# Fitting a minibinder to a ribosome-associated protein

Let's begin with a tyrosine, the only aromatic residue at our binding site. It sits in a loop of a ribosome-associated protein from Bacillota, among lysines, arginines and a few acidic and hydrophobic residues. Facing it is a 94-residue minibinder.

Here is the target: MYKEIKIQEEYIKLDQLLKMADLVQSGGHAKLMIQDGMVKLNGIKEYQRGKKIRVGDVVEIQGNKVKVIE

And here is the starting binder: SELKAILREADQLLSIILDIQRGGPNAEPEPEEVDEEDLEGRSREQVLELVEQLIEASEELRRRARRAGYSRRVRRIIREVRAALREARRRLLQ

A model of the two together, with the target as the first chain:
């Protein structure tokens, strides 16, 4: 699945993005998925829940991709 | 621990790589703060995989910077990042 998420601020935190895109059920679910290495940012595994995600970035979790747009 | 320290550095280097990817020739990269809780529990294999992915991404940046004529400052930062990543890999493999 592929989604685009529009942000108006400079960035969105990784765990917040996953929740906004409905790819996790809760903040706790996001934490577990990120800490288990199930999330990639621009093709690279990301372990930081608070990583700043910016316009143009692509996040992938379990075969689902989210692109952040303006 | 040494593994945790390497992961912290790798995540900081990742932030620099991301900034260069986003900003190109005029990037002003900076490391982001790292949440210590998120550094816990990683295996040596997981950290090595991350470092290998970063080395590959940094090599792509080096090639792009050469072809596109990035500033000497940005090219120097790329070289420093690559050196740090290779050192991190060496520590993981010993």
């Amino acid at each position: 699945m592929y989604k685009e998420i529009k942000i108006q601020e400079e960035y969105i935190k990784l765990d917040q993005l996953l929740k906004m895109a409905d790819l996790v059920q809760s903040g706790g679910h996001a934490k577990l998925m990120i800490q288990d290495g199930m999330v990639k940012l621009n093709g690279i595994k990301e372990y930081q829940r608070g990583k700043k995600i910016r316009v143009g970035d692509v996040v992938e979790i379990q075969g689902n991709k989210v692109k952040v747009i303006e | 621990s040494e593994l945790k320290a390497i992961l912290r550095e790798a995540d900081q280097l990742l932030s620099i790589i991301l900034d260069i990817q986003r900003g190109g020739p005029n990037a002003e990269p900076e490391p982001e703060e790292v949440d210590e809780e998120d550094l816990e529990g990683r295996s040596r294999e997981q950290v090595l995989e991350l470092v290998e992915q970063l080395i590959e991404a940094s090599e792509e940046l080096r090639r792009r910077a050469r072809r596109a004529g990035y500033s000497r400052r940005v090219r120097r930062i790329i070289r420093e990042v690559r050196a740090a990543l290779r050192e991190a890999r060496r520590r993981l493999l010993q």

The binder's first helix reaches target Leu41, Ile44, Lys51 and Asp57, its second lies against target Ile44, Lys45 and Tyr47, and the acidic loop between them meets several basic residues. Every structure and outcome we'll discuss is computed, with nothing measured in the lab. We compare each variant with the baseline, our best design so far.

## Leu14Arg + Pro29Ala

For binding to the target, Leu14Arg + Pro29Ala is predicted to be beneficial. In the binder's first helix, Leu14 simply rests against target Ile44. Arginine keeps that contact, hydrogen-bonds to the backbone of target Leu41, Ile44 and Lys45, and forms a salt bridge with Glu46. Binder loop position 29 makes no lasting contact either way, so arginine is the likelier contributor, though the two aren't separated. We carry both forward.

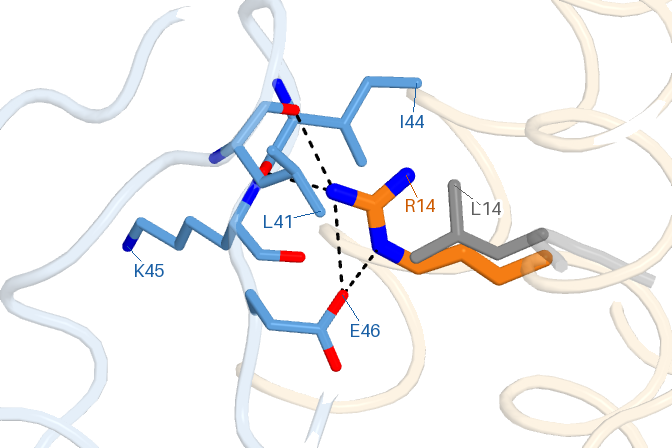
Leu14Arg, with the old side chain gray, the new one orange, and target Leu41, Ile44, Lys45 and Glu46 blue. Dashes in these pictures mark polar contacts in a single prediction; the text follows the consensus of the predictions, so the two can differ.

## Val34Leu + Asp38Leu

Once Val34Leu + Asp38Leu is in place, the binder is expected to hold the target far more loosely. In the binder's loop, position 34 only grazes target Gln48, before and after. Asp38, though, has a salt bridge to target Arg49 and hydrogen bonds to Gln35 and the Arg49 backbone. Leucine gives these up to lie against target Tyr47 and Gln48, apparently a poor exchange. The baseline stays.

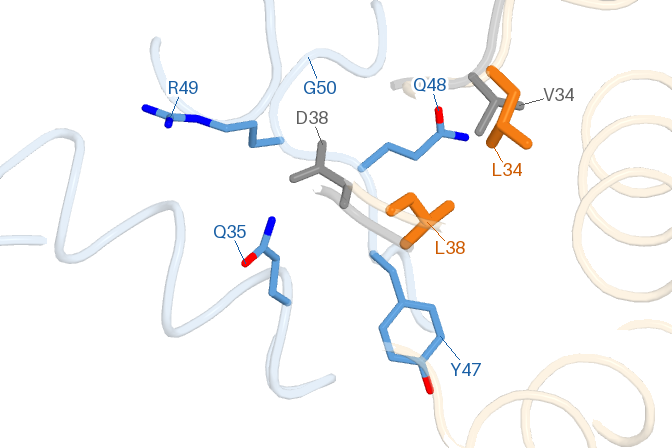
Val34Leu + Asp38Leu beside target Gln35, Tyr47, Gln48 and Arg49.

## Arg14Lys + Arg42Gln + Ser43Thr

Engineered into the baseline, Arg14Lys + Arg42Gln + Ser43Thr tightens predicted binding. Lys14 keeps the salt bridge to target Glu46 but loses the hydrogen bond to Leu41. In the binder's loop, Gln42 stays on target Tyr47 and lets go of Gln35, while position 43 remains unengaged. Elsewhere, binder Glu32 switches its salt bridge from target Lys51 to Arg54. These mixed trades don't clearly explain the gain. All three changes join the baseline.

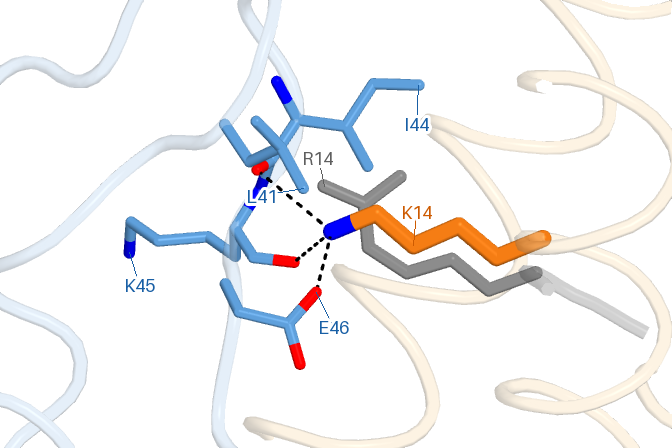
Arg14Lys beside target Leu41, Ile44, Lys45 and Glu46.

## Glu40Asp + Glu49Leu

We flag Glu40Asp + Glu49Leu for a possible loss of predicted affinity. Either acid at binder loop position 40 merely brushes target Gln35. In the second helix, however, Glu49 forms a salt bridge with target Lys45, which leucine scarcely reaches. That missing charge pair is the plausible cost, and we keep neither change.

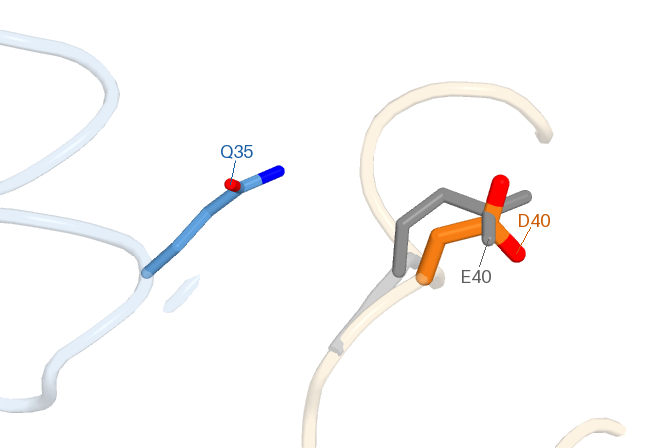
Glu40Asp beside target Gln35.

## Lys14Leu + Gln42Arg + Thr43Ser

The expected effect of Lys14Leu + Gln42Arg + Thr43Ser is much weaker binding. This takes us back to the starting sequence, apart from Ala29, and the binder can't be placed reliably. Leucine cannot supply Lys14's salt bridge to target Glu46 or its hydrogen bonds to the target backbone. That may be the reason, although the loop changes could contribute. We keep the baseline.

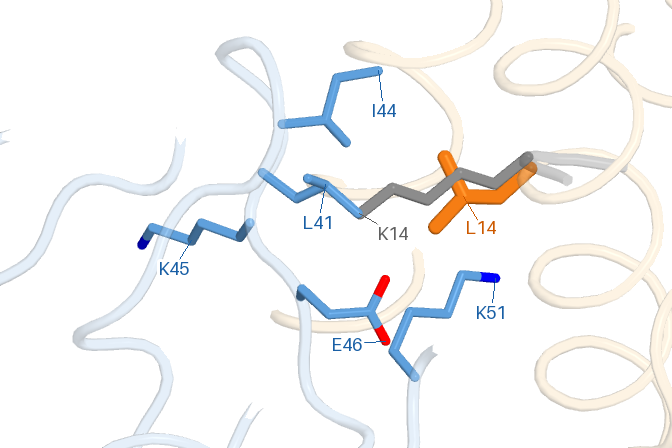
Lys14Leu with target Leu41, Ile44, Lys45, Glu46 and Lys51.

## Arg22Lys + Gln42Met + Gln53Glu

Relative to the baseline, Arg22Lys + Gln42Met + Gln53Glu makes the modelled interaction far weaker. No trustworthy arrangement emerges, so we reason from the old contacts. First-helix Arg22 pairs with target Asp57, loop Gln42 touches target Tyr47, and second-helix Gln53 hydrogen-bonds to the target's Lys45 backbone. Lysine has less reach than arginine, and glutamate lacks glutamine's hydrogen-bond donor, but we can't single out a cause. Nothing is retained.

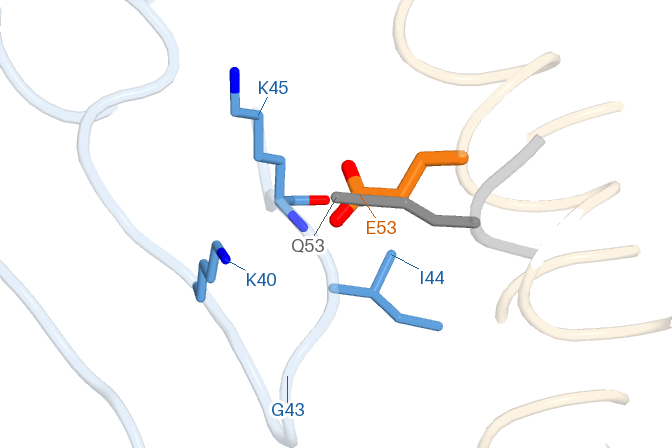
Gln53Glu with target Lys40, Gly43, Ile44 and Lys45.

## Asp11Phe + Leu18Glu + Leu50Phe

For predicted binding, Asp11Phe + Leu18Glu + Leu50Phe is essentially inconsequential. In the first helix, Phe11 lies against target Tyr47 and Gln48, removing an acid near target Glu46 but surrendering a salt bridge to Lys51. Glu18 leaves target Asn42 and recreates both that bridge and that repulsion. Second-helix Phe50 stays on target Tyr47, while binder Lys14 loses its hydrogen bonds to the target backbone. Gains and losses may cancel, and the baseline stands.

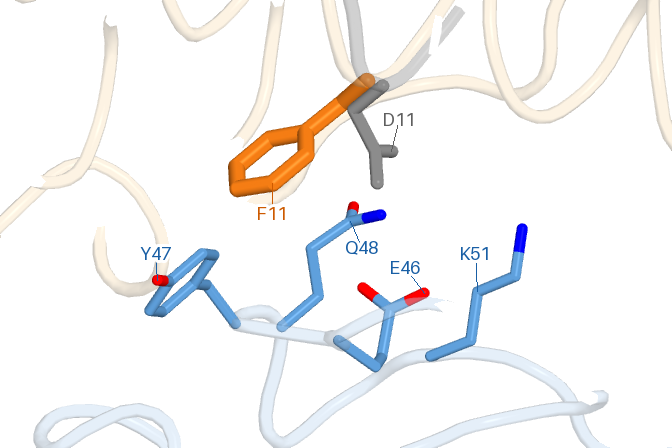
Asp11Phe among target Glu46, Tyr47, Gln48 and Lys51.

## Glu37Trp + Asp38Phe + Gln46Tyr

Once it carries Glu37Trp + Asp38Phe + Gln46Tyr, the binder is predicted to bind much more loosely. Each ring finds a partner: loop Trp37 meets target Gln35, Phe38 meets target Tyr47 and Gln48, and second-helix Tyr46 keeps glutamine's contact with Tyr47. But Asp38's salt bridge to target Arg49 disappears, suggesting that bulk substitutes poorly for acids beside this basic patch. We leave these changes behind.

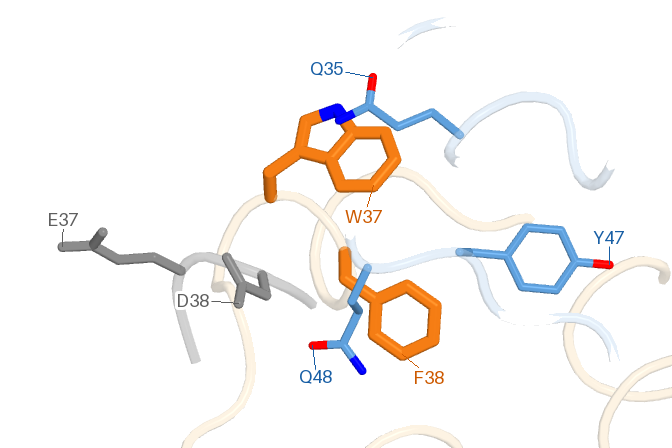
Glu37Trp + Asp38Phe near target Gln35, Tyr47 and Gln48, with the old binder superimposed on the new pose.

## Glu37Gly + Glu49Arg

Built into the baseline, Glu37Gly + Glu49Arg greatly loosens computed binding. Binder position 37 has only glancing contact either way, though glycine could make the loop floppier. Arg49 replaces the acidic partner of target Lys45 with a like charge and finds no stable contact. Again the lost salt bridge is a suspect, and the baseline holds.

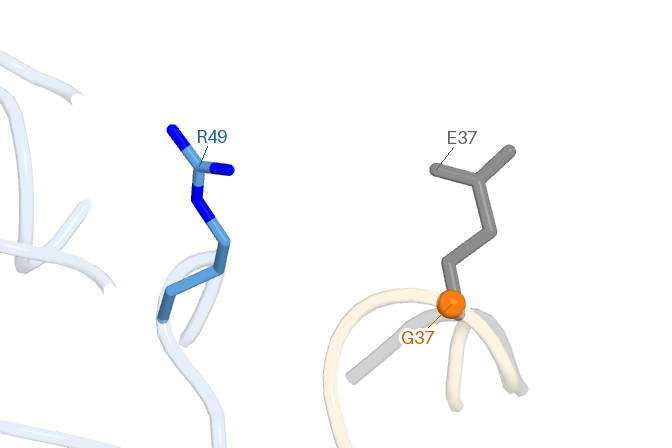
Glu37Gly beside target Arg49.

## Gln42Phe + Gln53Val

The flag on Gln42Phe + Gln53Val is a possible large drop in predicted affinity. Phe42 keeps contact with target Tyr47 and adds Gln35, while binder Gln46 comes off that tyrosine. Val53 hardly reaches target Ile44 and cannot make glutamine's hydrogen bond to the Lys45 backbone. Valine may be too short and too nonpolar here. Neither change goes forward.

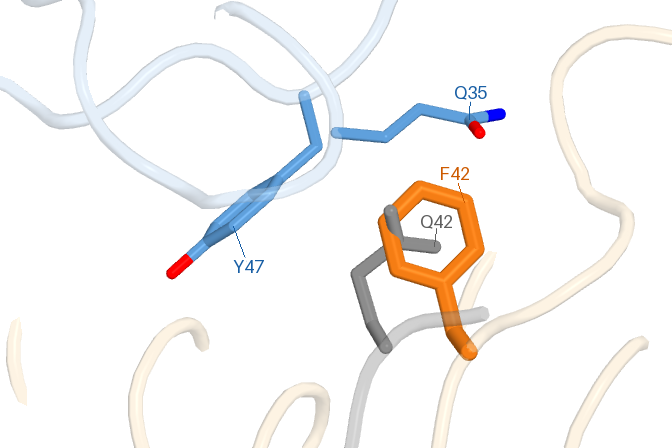
Gln42Phe beside target Gln35 and Tyr47.

## Val34Tyr + Asp35Asn

The likely effect of Val34Tyr + Asp35Asn, as modelled, is that binding gets much weaker. Yet in the binder's loop, position 34 still just skims target Gln48, and position 35 keeps its backbone hydrogen bond to that residue. The contacts don't explain this one; loop shape or the lost negative charge might. We stay with the baseline.

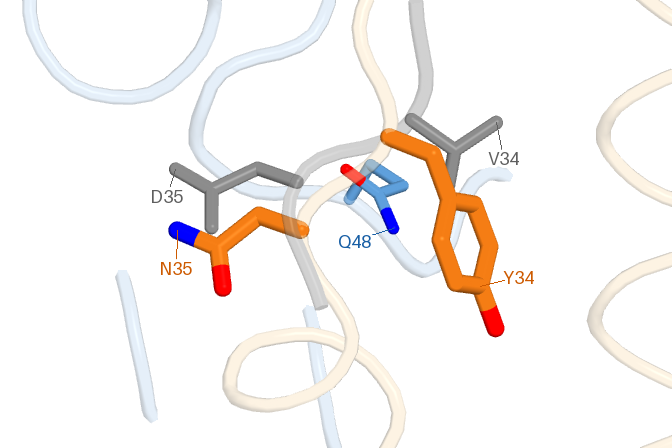
Val34Tyr + Asp35Asn beside target Gln48.

## Asp11Phe + Lys14Arg

Relative to the baseline, Asp11Phe + Lys14Arg makes the predicted interaction stronger. Phe11 gives up the salt bridge to target Lys51, settles against Tyr47 and Gln48, and removes a negative charge near Glu46. Arg14 retains lysine's contacts, adding a hydrogen bond to the target's Leu41 backbone and packing against Glu46. Binder Arg22 also regains a hydrogen bond to the backbone of target Lys52.

Remember that Phe11 appears earlier in a neutral variant, and that another variant improves while exchanging Arg14 for lysine. The benefit may therefore depend on the combination. We carry both changes forward.

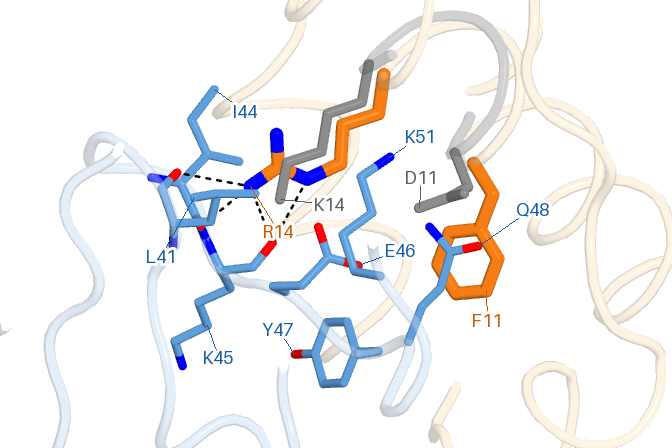
Asp11Phe + Lys14Arg with target Leu41, Ile44, Lys45, Glu46, Tyr47, Gln48 and Lys51.

## Arg22Glu + Glu40Thr

For binding to the target, Arg22Glu + Glu40Thr is predicted to be very harmful. The binder's placement becomes uncertain. Its Glu40 has little contact to lose, whereas Arg22 holds target Asp57 and the Lys52 backbone. Although nearby target Arg54 might seem to invite an acid, arginine's own interactions probably matter more. The baseline is unchanged.

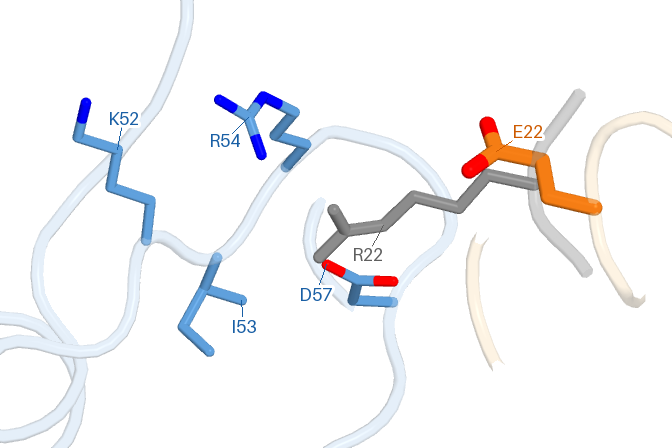
Arg22Glu with target Lys52, Ile53, Arg54 and Asp57.

## Ser15Glu + Glu49Leu + Gln53Met

With Ser15Glu + Glu49Leu + Gln53Met installed, the binder is expected to grip far more loosely. First-helix Glu15 gains a salt bridge to target Lys51. Leu49 and Met53 both touch target Lys45, but the salt bridge to its side chain and the hydrogen bond to its backbone are gone. Nonpolar contact seems insufficient there, and we set this variant aside.

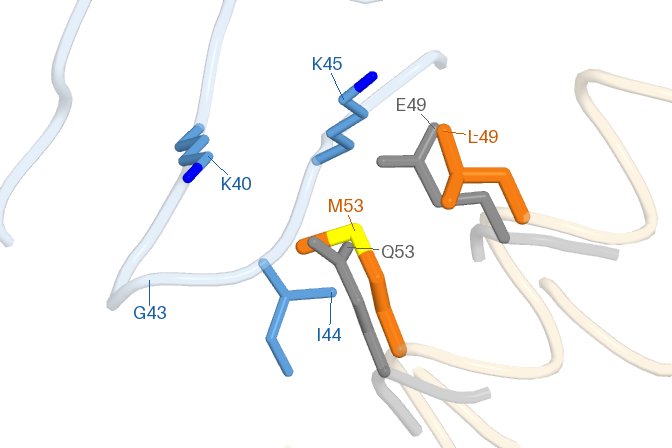
Glu49Leu + Gln53Met with target Lys40, Gly43, Ile44 and Lys45.

## Leu18Arg + Gly41Asn + Glu49Asp

Introduced into the baseline, Leu18Arg + Gly41Asn + Glu49Asp sharply loosens modelled binding. We have no dependable complex to inspect. Arg18 puts a charge where leucine meets hydrophobic target Leu41, Asn41 replaces a flexible loop glycine near target Gln35, and Asp49 shortens the acid that reaches target Lys45. Any of these could hurt, and none is kept.

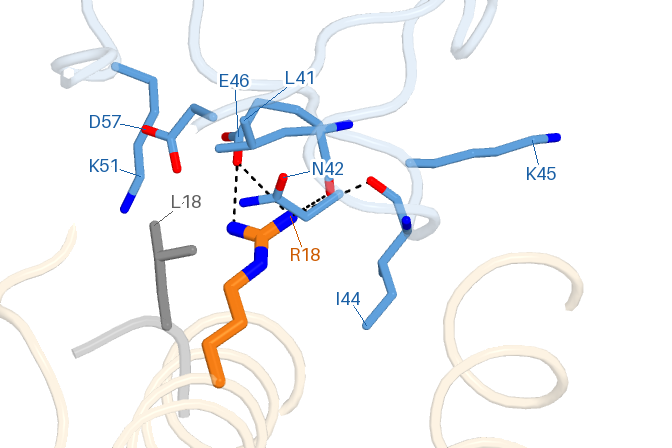
Leu18Arg with surrounding target residues, including Leu41, Asn42, Glu46 and Lys51.

## Arg22Gln + Gln42Tyr

We flag Arg22Gln + Gln42Tyr for a possible steep loss of computed affinity. The new contacts are too uncertain to read. Neutral Gln22 cannot form arginine's salt bridge with target Asp57, and Tyr42 may not reproduce glutamine's hydrogen bond to the target's Gln35 backbone. Either loss could matter, and the baseline remains.

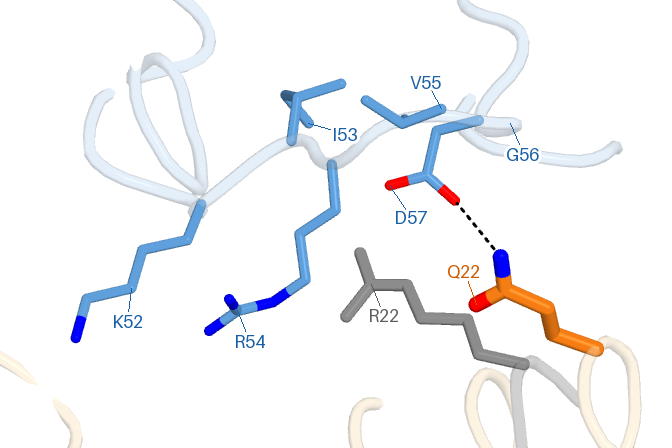
Arg22Gln beside the target stretch from Lys52 to Asp57.

## Gln46Met + Glu49Gln

The predicted effect of Gln46Met + Glu49Gln is far weaker binding. In the second helix, Met46 still lies on target Tyr47 but lacks glutamine's hydrogen bond to the Asp36 backbone. Gln49 loses the salt bridge to target Lys45. Binder Arg14 and Gln42 also shed hydrogen bonds, so similar size apparently can't stand in for the original polar groups. We retain neither change.

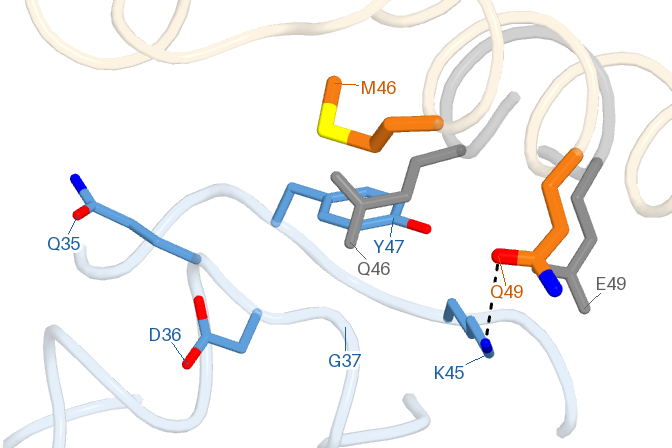
Gln46Met + Glu49Gln with target Gln35, Asp36, Lys45 and Tyr47.

## Asp11Phe + Leu14Arg + Pro29Ala + Arg42Gln + Ser43Thr

Together, these changes give our best design, which is predicted to bind far better than the start and has a confidently modelled interface.

Here is its sequence: SELKAILREAFQLRSIILDIQRGGPNAEAEPEEVDEEDLEGQTREQVLELVEQLIEASEELRRRARRAGYSRRVRRIIREVRAALREARRRLLQ

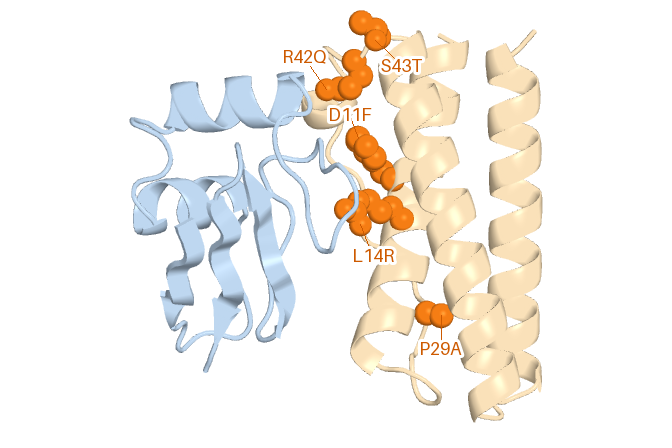
The whole complex, with the target pale blue, the binder pale orange, and side chains that differ from the start as orange spheres.

So what does this target want? Our changes always come in groups, so each preference is an inference. On the binder's first helix, the predictions favor a long, positive hydrogen-bond donor at 14, facing target Glu46 and the nearby backbone. Arginine there, together with Phe11 against target Tyr47 and Gln48, fares best. They also favor keeping Leu18 on target Leu41 and Arg22 opposite target Asp57.

On the second helix, they favor Glu49 and Gln53 for the side chain and backbone of target Lys45, with Leu50 and Leu54, never varied, covering target Tyr47 and Ile44. Binder glutamines at 42 and 46 touch that tyrosine while hydrogen-bonding to the target backbone. The loop does best staying acidic, with Glu32 and Glu37 pairing with target Lys51 and Lys31, and with its own Asp35 and Asp38 retained.

What the predictions discourage is stripping those loop acids, replacing binder Arg22, Glu49 or Gln53, or returning to leucine at 14. Hydrophobic contact appears useful around the tyrosine and isoleucine, provided the surrounding network of salt bridges and hydrogen bonds largely survives.